User: The target is a Knr4/Smi1-like domain-containing protein from Bacteroidota: MTNNFKNKVDSYLSSEIGKLFIRYKNDAKDIDYTEKELGITIDDALKYVLLTYGGAYIGVDLSPCSKDPNNKNQETILDYTKSIRDYYKETNVCHSIQSGYVISIEGNGDIIFIDSENKVKIFYHDTNEEELLAKNFESFIIDSISIV

The starting design is a 66-residue minibinder: MSRAEEERRRIREDARRLTEEVREPLGGRVTEEEVALLLKASYARPFDDYESRKERILELLKKIKR

How does it sit on the target?

Advisor: The predictions find no reliable placement for this three-helix binder. All structures and binding effects here come from computation rather than measurement. Each mutant is compared with the parent sequence, the best design so far, and only an improvement replaces it.

User: What do Ser2Ala and Lys40Phe do to the binder?

Advisor: Predicted affinity is about the same. Even with an aromatic ring on helix 2, the binder has no settled position.

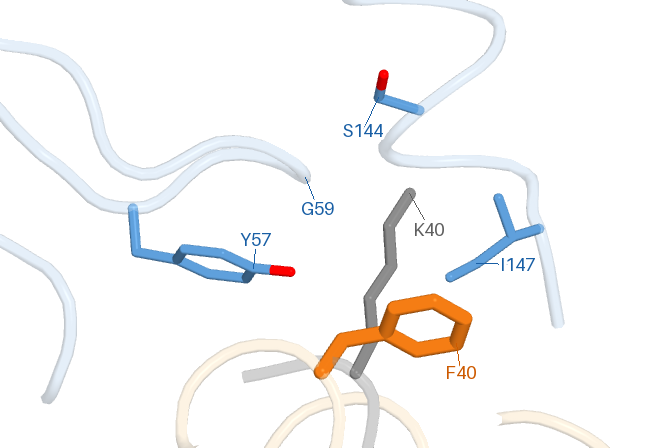
Lys40Phe, with the old side chain gray, the new one orange, and target Tyr57, Gly59, Ser144 and Ile147 blue. The close-ups each come from a single predicted structure, whose polar contacts are dashed; the text counts only contacts that most of the models share.

User: And Glu34Met?

Advisor: It is predicted to impair binding. Helix 2 trades an acid for a hydrophobic side chain, but without a reliable placement, contacts cannot explain the loss.

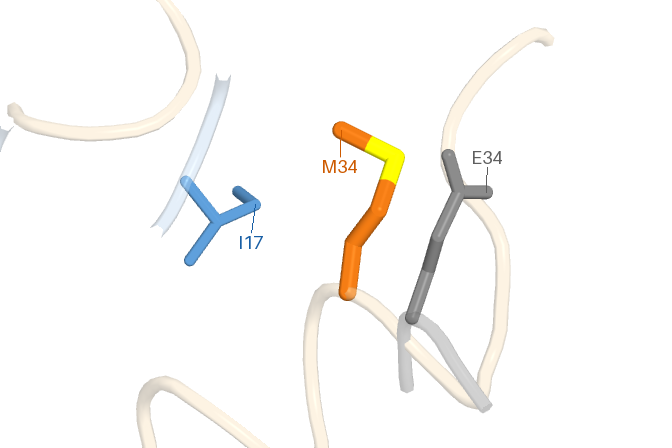
Glu34Met with target Ile17.

User: What about Arg3Tyr, Arg8His and Leu37Tyr?

Advisor: Predicted affinity decreases. Helix 1 loses positive charge and helix 2 gains a ring, while the placement remains uncertain.

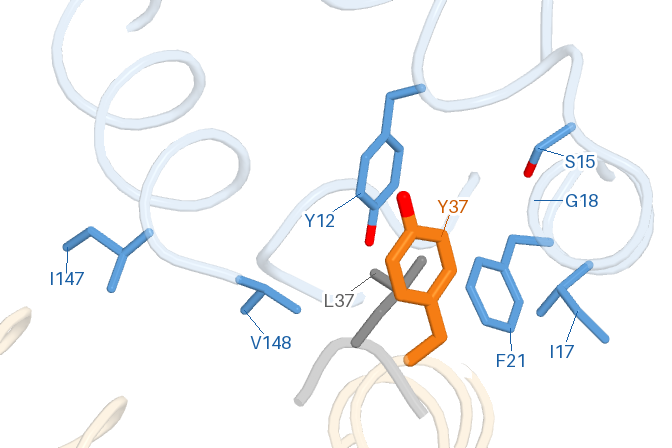
Leu37Tyr with target Tyr12, Ile17 and Phe21.

User: Arg3His, Arg8Val and Leu60Val?

Advisor: These are also predicted to impair binding, with no dependable pose. This mutant and the previous one remove the same arginines, which may matter, though neither isolates them.

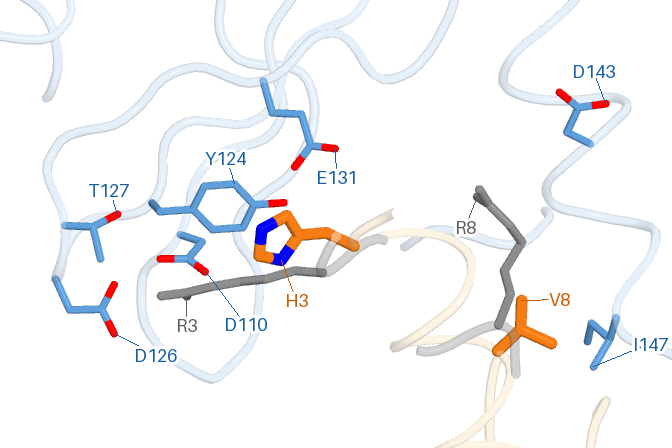
Arg3His and Arg8Val with target Asp110, Tyr124, Asp126 and Ile147.

User: How do Ala4Tyr, Leu37Gln and Pro46Gly fare?

Advisor: The modelled interface improves, and this becomes the parent sequence. The binder now has a credible pose. Its Tyr4 lies against target Ile122, Leu133 and Phe140, with a backbone hydrogen bond to target Tyr124. On helix 2, Gln37 meets target Tyr12 and Phe21, while the binder's loop residue Gly46 makes no lasting contact. The ring plausibly anchors helix 1 on a hydrophobic patch that alanine could hardly fill, but any of the mutations may contribute.

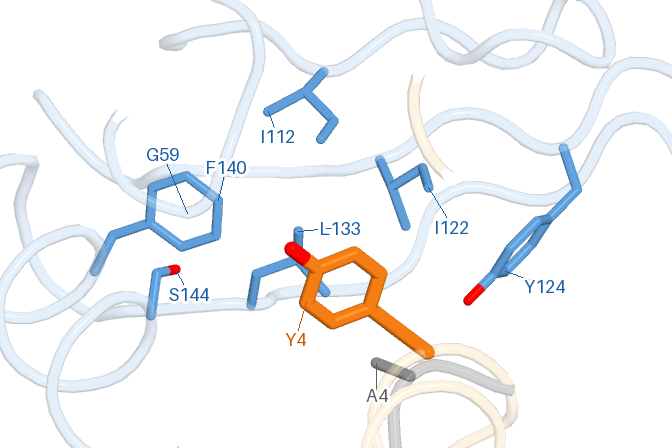
Ala4Tyr with target Ile122, Tyr124, Leu133 and Phe140.

User: What about Leu60Gln and Ile64Val, on helix 3?

Advisor: Predicted affinity increases, and both carry forward. Binder Leu60 rests on target Leu20, which glutamine only grazes. Val64 keeps isoleucine's contact with target Glu16 and adds target Leu20. Binder Lys65 gains a salt bridge to that glutamate, although Gln37 leaves target Tyr12. Helix 3 may sit more comfortably this way.

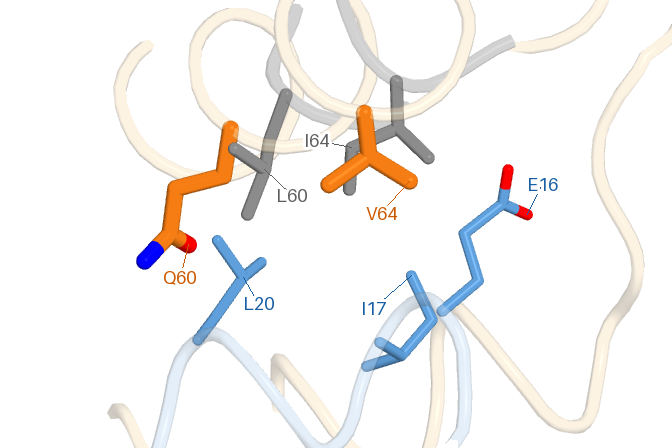
Ile64Val and Leu60Gln with target Glu16, Ile17 and Leu20.

User: Arg3Gln together with Glu34Met?

Advisor: Predicted affinity decreases sharply, and the pose becomes unreliable. In the parent sequence, Arg3 lies against target Tyr124 and forms salt bridges with target Asp110 and Asp126, which neutral glutamine cannot make. Binder Glu34 touches target Ile17 near the like-charged target Glu16. The lost bridges are a plausible cause, but Glu34Met is also unfavorable alone in the starting design.

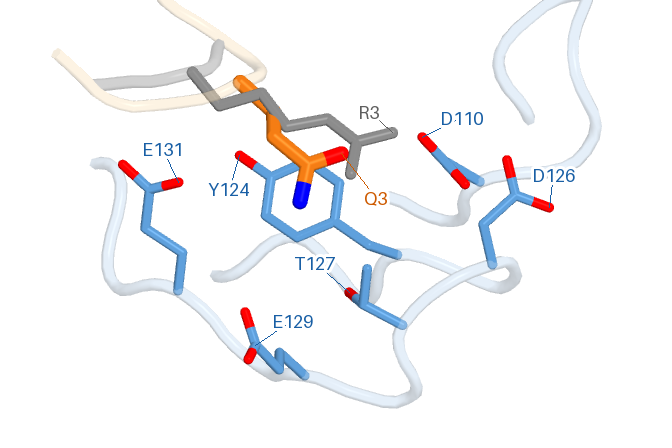
Arg3Gln with target Asp110, Tyr124 and Asp126.

User: Tyr4Arg, Arg8Tyr and Ala41Ser?

Advisor: Predicted binding is essentially unchanged, so the parent sequence stays. Arg4 retains only target Leu133 from tyrosine's contacts. Binder position 8 trades a hydrogen bond to the target Gly59 backbone for contact with target Val148, and Ser41 still meets target Phe21 and Tyr57. New packing by binder Lys40 on target Tyr57 and Gly59 may offset the losses.

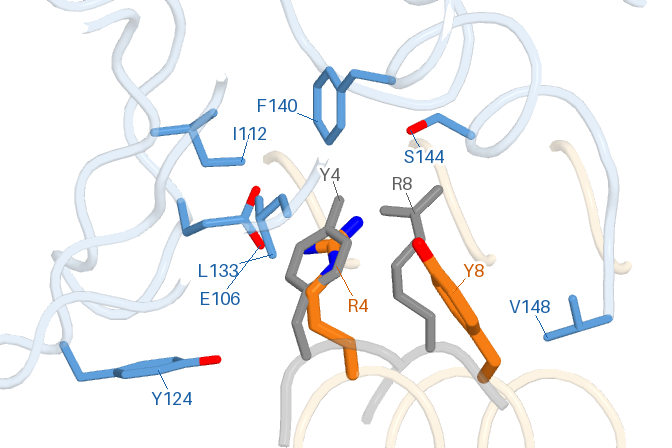
Tyr4Arg and Arg8Tyr with target Leu133, Phe140 and Val148.

User: What does Lys40Ser do alone?

Advisor: It is predicted to improve binding and is kept. On helix 2, lysine's hydrogen bond to the backbone of target Ser144 gives way to serine's with target Tyr57. The benefit could come from that bond or simply from fitting a smaller, uncharged residue here.

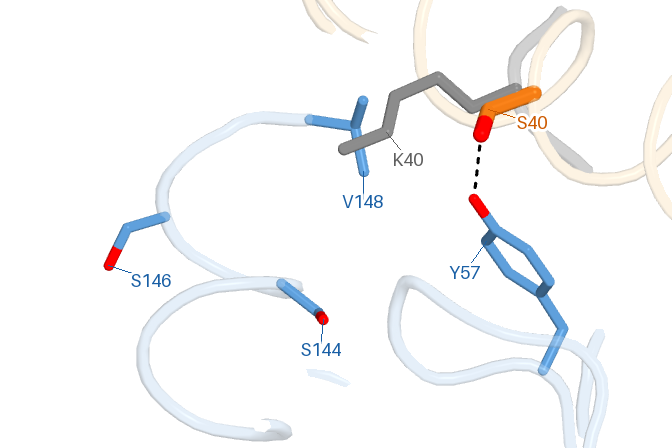
Lys40Ser with target Tyr57 and Ser144.

User: And Ala36Leu?

Advisor: The modelled interface improves, and leucine joins the parent sequence. Alanine has no persistent partner, whereas leucine reaches from helix 2 to target Val148, probably burying more hydrophobic surface. Elsewhere, binder Tyr4 gains a backbone hydrogen bond to target Glu131 but leaves target Ile112, and Ser40 loses its bond to target Tyr57.

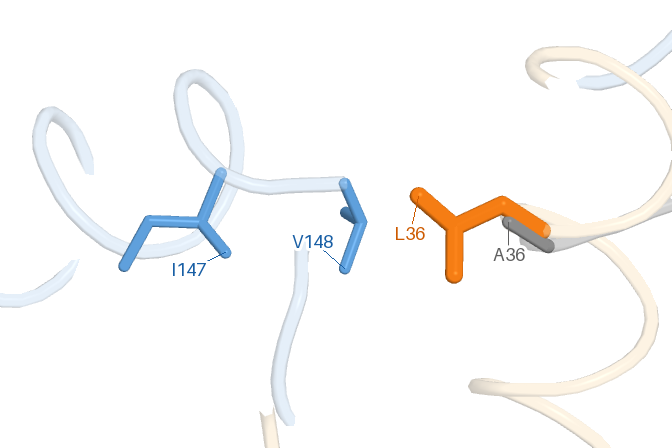
Ala36Leu with target Ile147 and Val148.

User: Arg8Tyr, Ser40Tyr and Ala41Ile?

Advisor: The modelled interface deteriorates badly. Tyr8 touches target Ile147 but lacks arginine's bond to target Gly59. Tyr40 now lies against that glycine, and Ile41 keeps alanine's partners, target Phe21 and Tyr57. Binder Ala44 loses target Tyr57, suggesting that the added bulk disturbs a closely fitting stretch of helix 2.

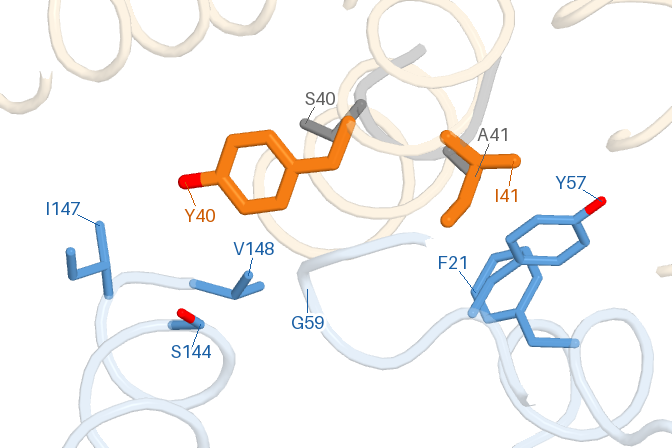
Ala41Ile and Ser40Tyr with target Phe21, Tyr57 and Gly59.

User: What happens with Ala44Gly?

Advisor: Predicted affinity decreases. Alanine rests on target Tyr57 and shares a backbone hydrogen bond with target Gly107, whereas glycine merely brushes the latter. Removing the methyl group probably costs packing and may loosen helix 2.

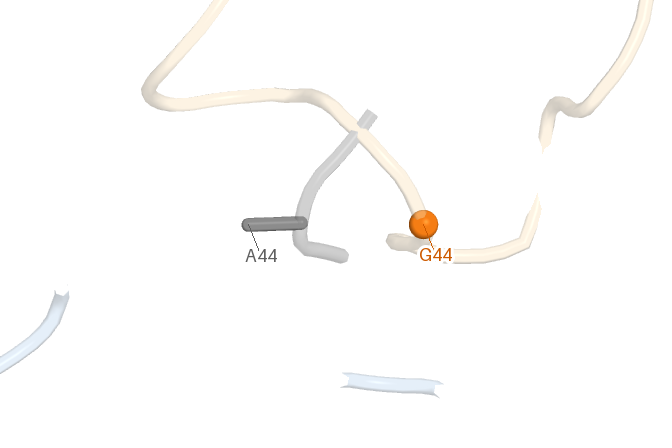
Ala44Gly, with the old binder laid onto the new pose.

User: Ser2Ala, Glu33Leu, Gln37Ile and Leu61Ile?

Advisor: Together they are predicted to impair binding severely. Leu33 and Ile37 both gain contact with target Tyr12, and Ile61, like leucine, hardly reaches target Ile17. However, Ala2 lacks serine's hydrogen bond to target Glu131, and binder Tyr4 loses its backbone bond there too. Added hydrophobic contact apparently fails to compensate, though no single mutation can be blamed.

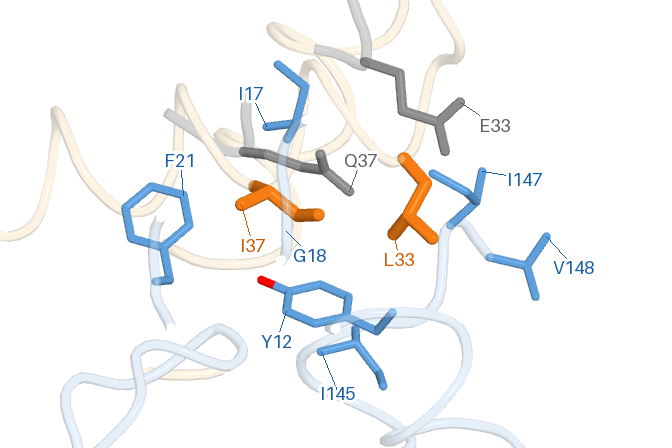
Gln37Ile and Glu33Leu with target Tyr12, Ile17, Phe21 and Ile147.

User: Ser2Arg, Tyr4Val, Glu33Trp and Arg45Asp?

Advisor: The modelled interface deteriorates. Arg2 bonds to target Glu131 through its backbone, Trp33 reaches target Tyr12, and position 45 sheds a like-charge encounter with target Arg23. But Val4 keeps only target Leu133, binder Arg8 loses target Gly59, and binder Ala44 loses target Tyr57. Those losses may outweigh the gains.

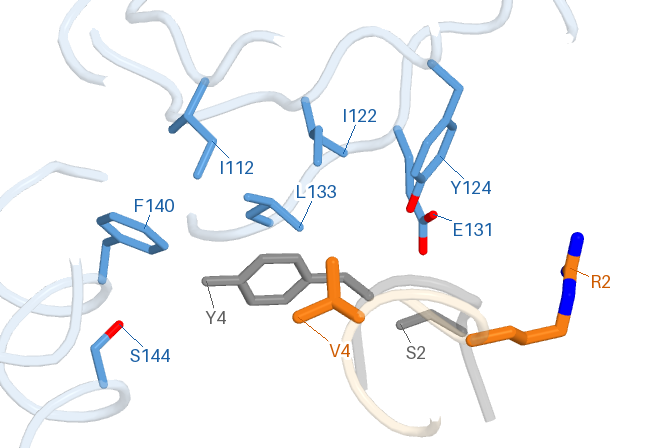
Tyr4Val and Ser2Arg with target Ile122, Glu131, Leu133 and Phe140.

User: How about Ser2Asp, Tyr43Phe and Val64Pro?

Advisor: Predicted affinity decreases steeply, and no trustworthy pose remains. In the parent sequence, Val64 contacts target Glu16, Ile17 and Leu20, Ser2 bonds to target Glu131, and Tyr43 skims target Gly107. Proline may disrupt helix 3, and aspartate may repel target Glu131.

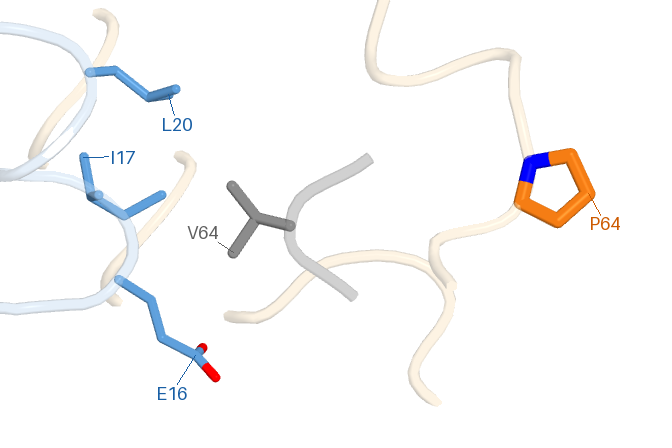
Val64Pro laid onto the earlier design's pose, with target Glu16, Ile17 and Leu20.

User: Ser40Ala?

Advisor: Predicted affinity holds about level, so serine stays. Both residues only graze target Tyr57, which suggests that small size matters more here than the hydroxyl.

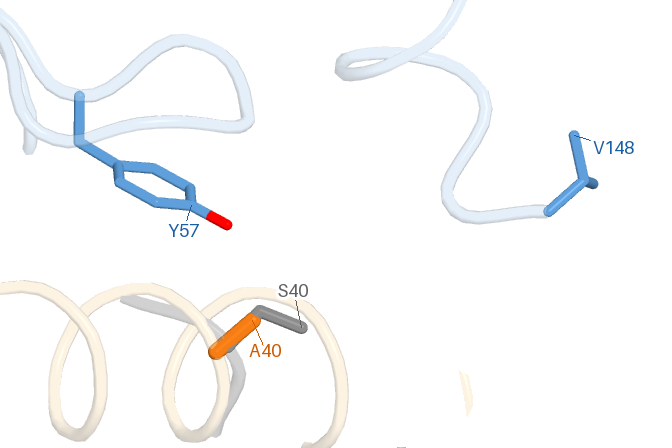
Ser40Ala with target Tyr57 and Val148.

User: Ala41Ser with Arg45Lys?

Advisor: The pair is predicted to impair binding. Ser41 keeps target Phe21 and Tyr57, and Lys45 leaves a positive charge near target Arg23. Binder Tyr4 loses its backbone bond to target Glu131, but the local contacts offer no clear explanation.

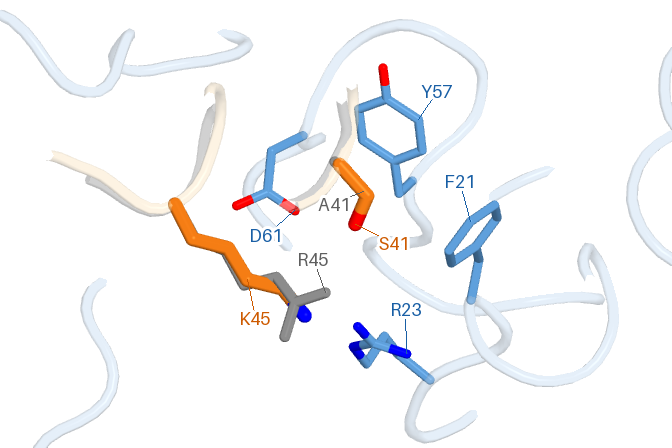
Arg45Lys and Ala41Ser with target Phe21, Arg23 and Tyr57.

User: Arg3Lys, Tyr4Phe, Glu33Trp and Arg45Ala?

Advisor: Predicted affinity increases, making this the parent sequence. Lys3 keeps target Tyr124 and the salt bridge to target Asp126, though not the one to Asp110. Phe4 retains target Leu133 and Phe140 and the backbone bond to target Tyr124. Where Glu33 scarcely reaches target Val148, tryptophan lies on target Tyr12 and Ile17. Ala45 removes the like charge near target Arg23. Binder Arg8 also gains a salt bridge to target Glu106, and Gln37 a hydrogen bond to target Tyr12.

Broader packing and less repulsion probably help, but Trp33 also occurs in an unfavorable mutant, so the credit belongs to the combination.

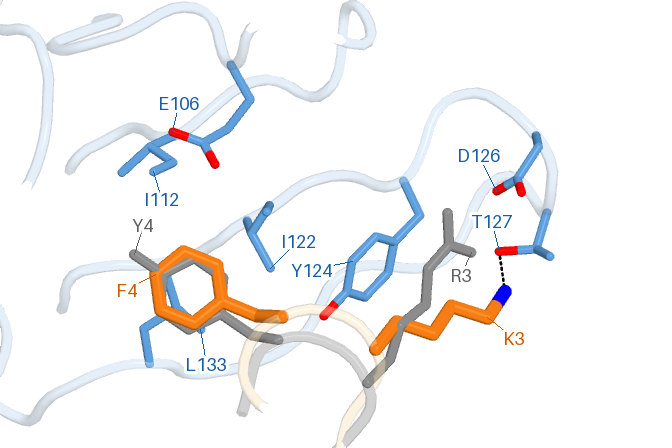
Tyr4Phe and Arg3Lys with target Tyr124, Asp126 and Leu133.

User: Phe4Tyr and Ala44Ser?

Advisor: Predicted binding barely moves, and neither is kept. Tyr4 adds target Ile112 and Ile122, while Ser44 touches target Tyr57 as alanine does. Both positions seem to tolerate a hydroxyl.

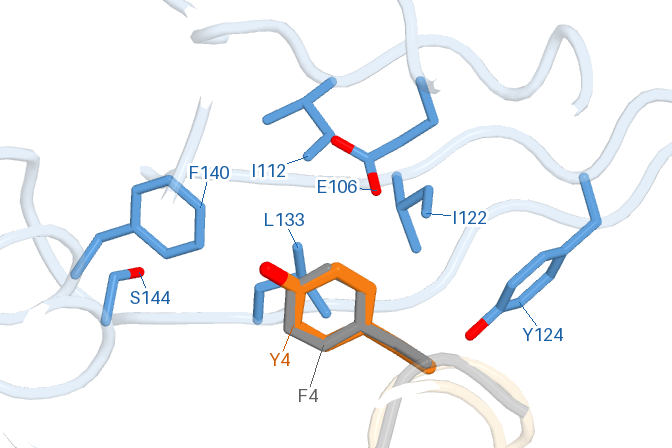
Phe4Tyr with target Ile112, Ile122, Leu133 and Phe140.

User: Which design is best overall?

Advisor: It carries Arg3Lys, Ala4Phe, Glu33Trp, Ala36Leu, Leu37Gln, Lys40Ser, Arg45Ala, Pro46Gly, Leu60Gln and Ile64Val. Its modelled interface is confident, and predicted binding is far better than at the start.

Its sequence is: MSKFEEERRRIREDARRLTEEVREPLGGRVTEWEVLQLLSASYAAGFDDYESRKERILEQLKKVKR

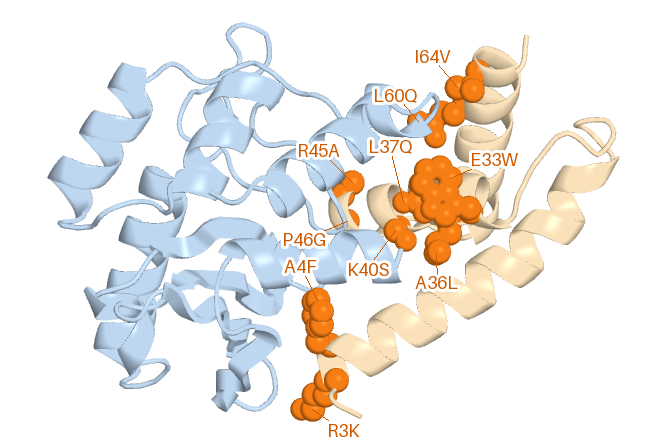
The final complex, with the target pale blue, the binder pale orange, and side chains that differ from the start as orange spheres.

User: What does this target want from a binder?

Advisor: Around helix 1, the predictions favor an aromatic ring at position 4 against target Leu133 and Phe140, flanked by polar partners: Ser2 for target Glu131, a positive residue at 3 for target Asp126, and Arg8 for target Gly59 and Glu106.

On helix 2, they favor Trp33, Gln37 and Leu38 over the patch formed by target Tyr12, Ile17 and Phe21, with Leu36 reaching target Val148. Binder positions 40, 41 and 44 do best with small side chains near target Tyr57, and 45 with a neutral one near target Arg23. On helix 3, Val64 adds packing against target Glu16 and Ile17.

The predictions argue against bulk at binder positions 40 and 41, glycine at 44, methionine at 34, proline at 64, and losing the charge at 3. Only mutations at 34, 36, 40 and 44 appear alone, so the other preferences are inferred from combinations and modelled contacts.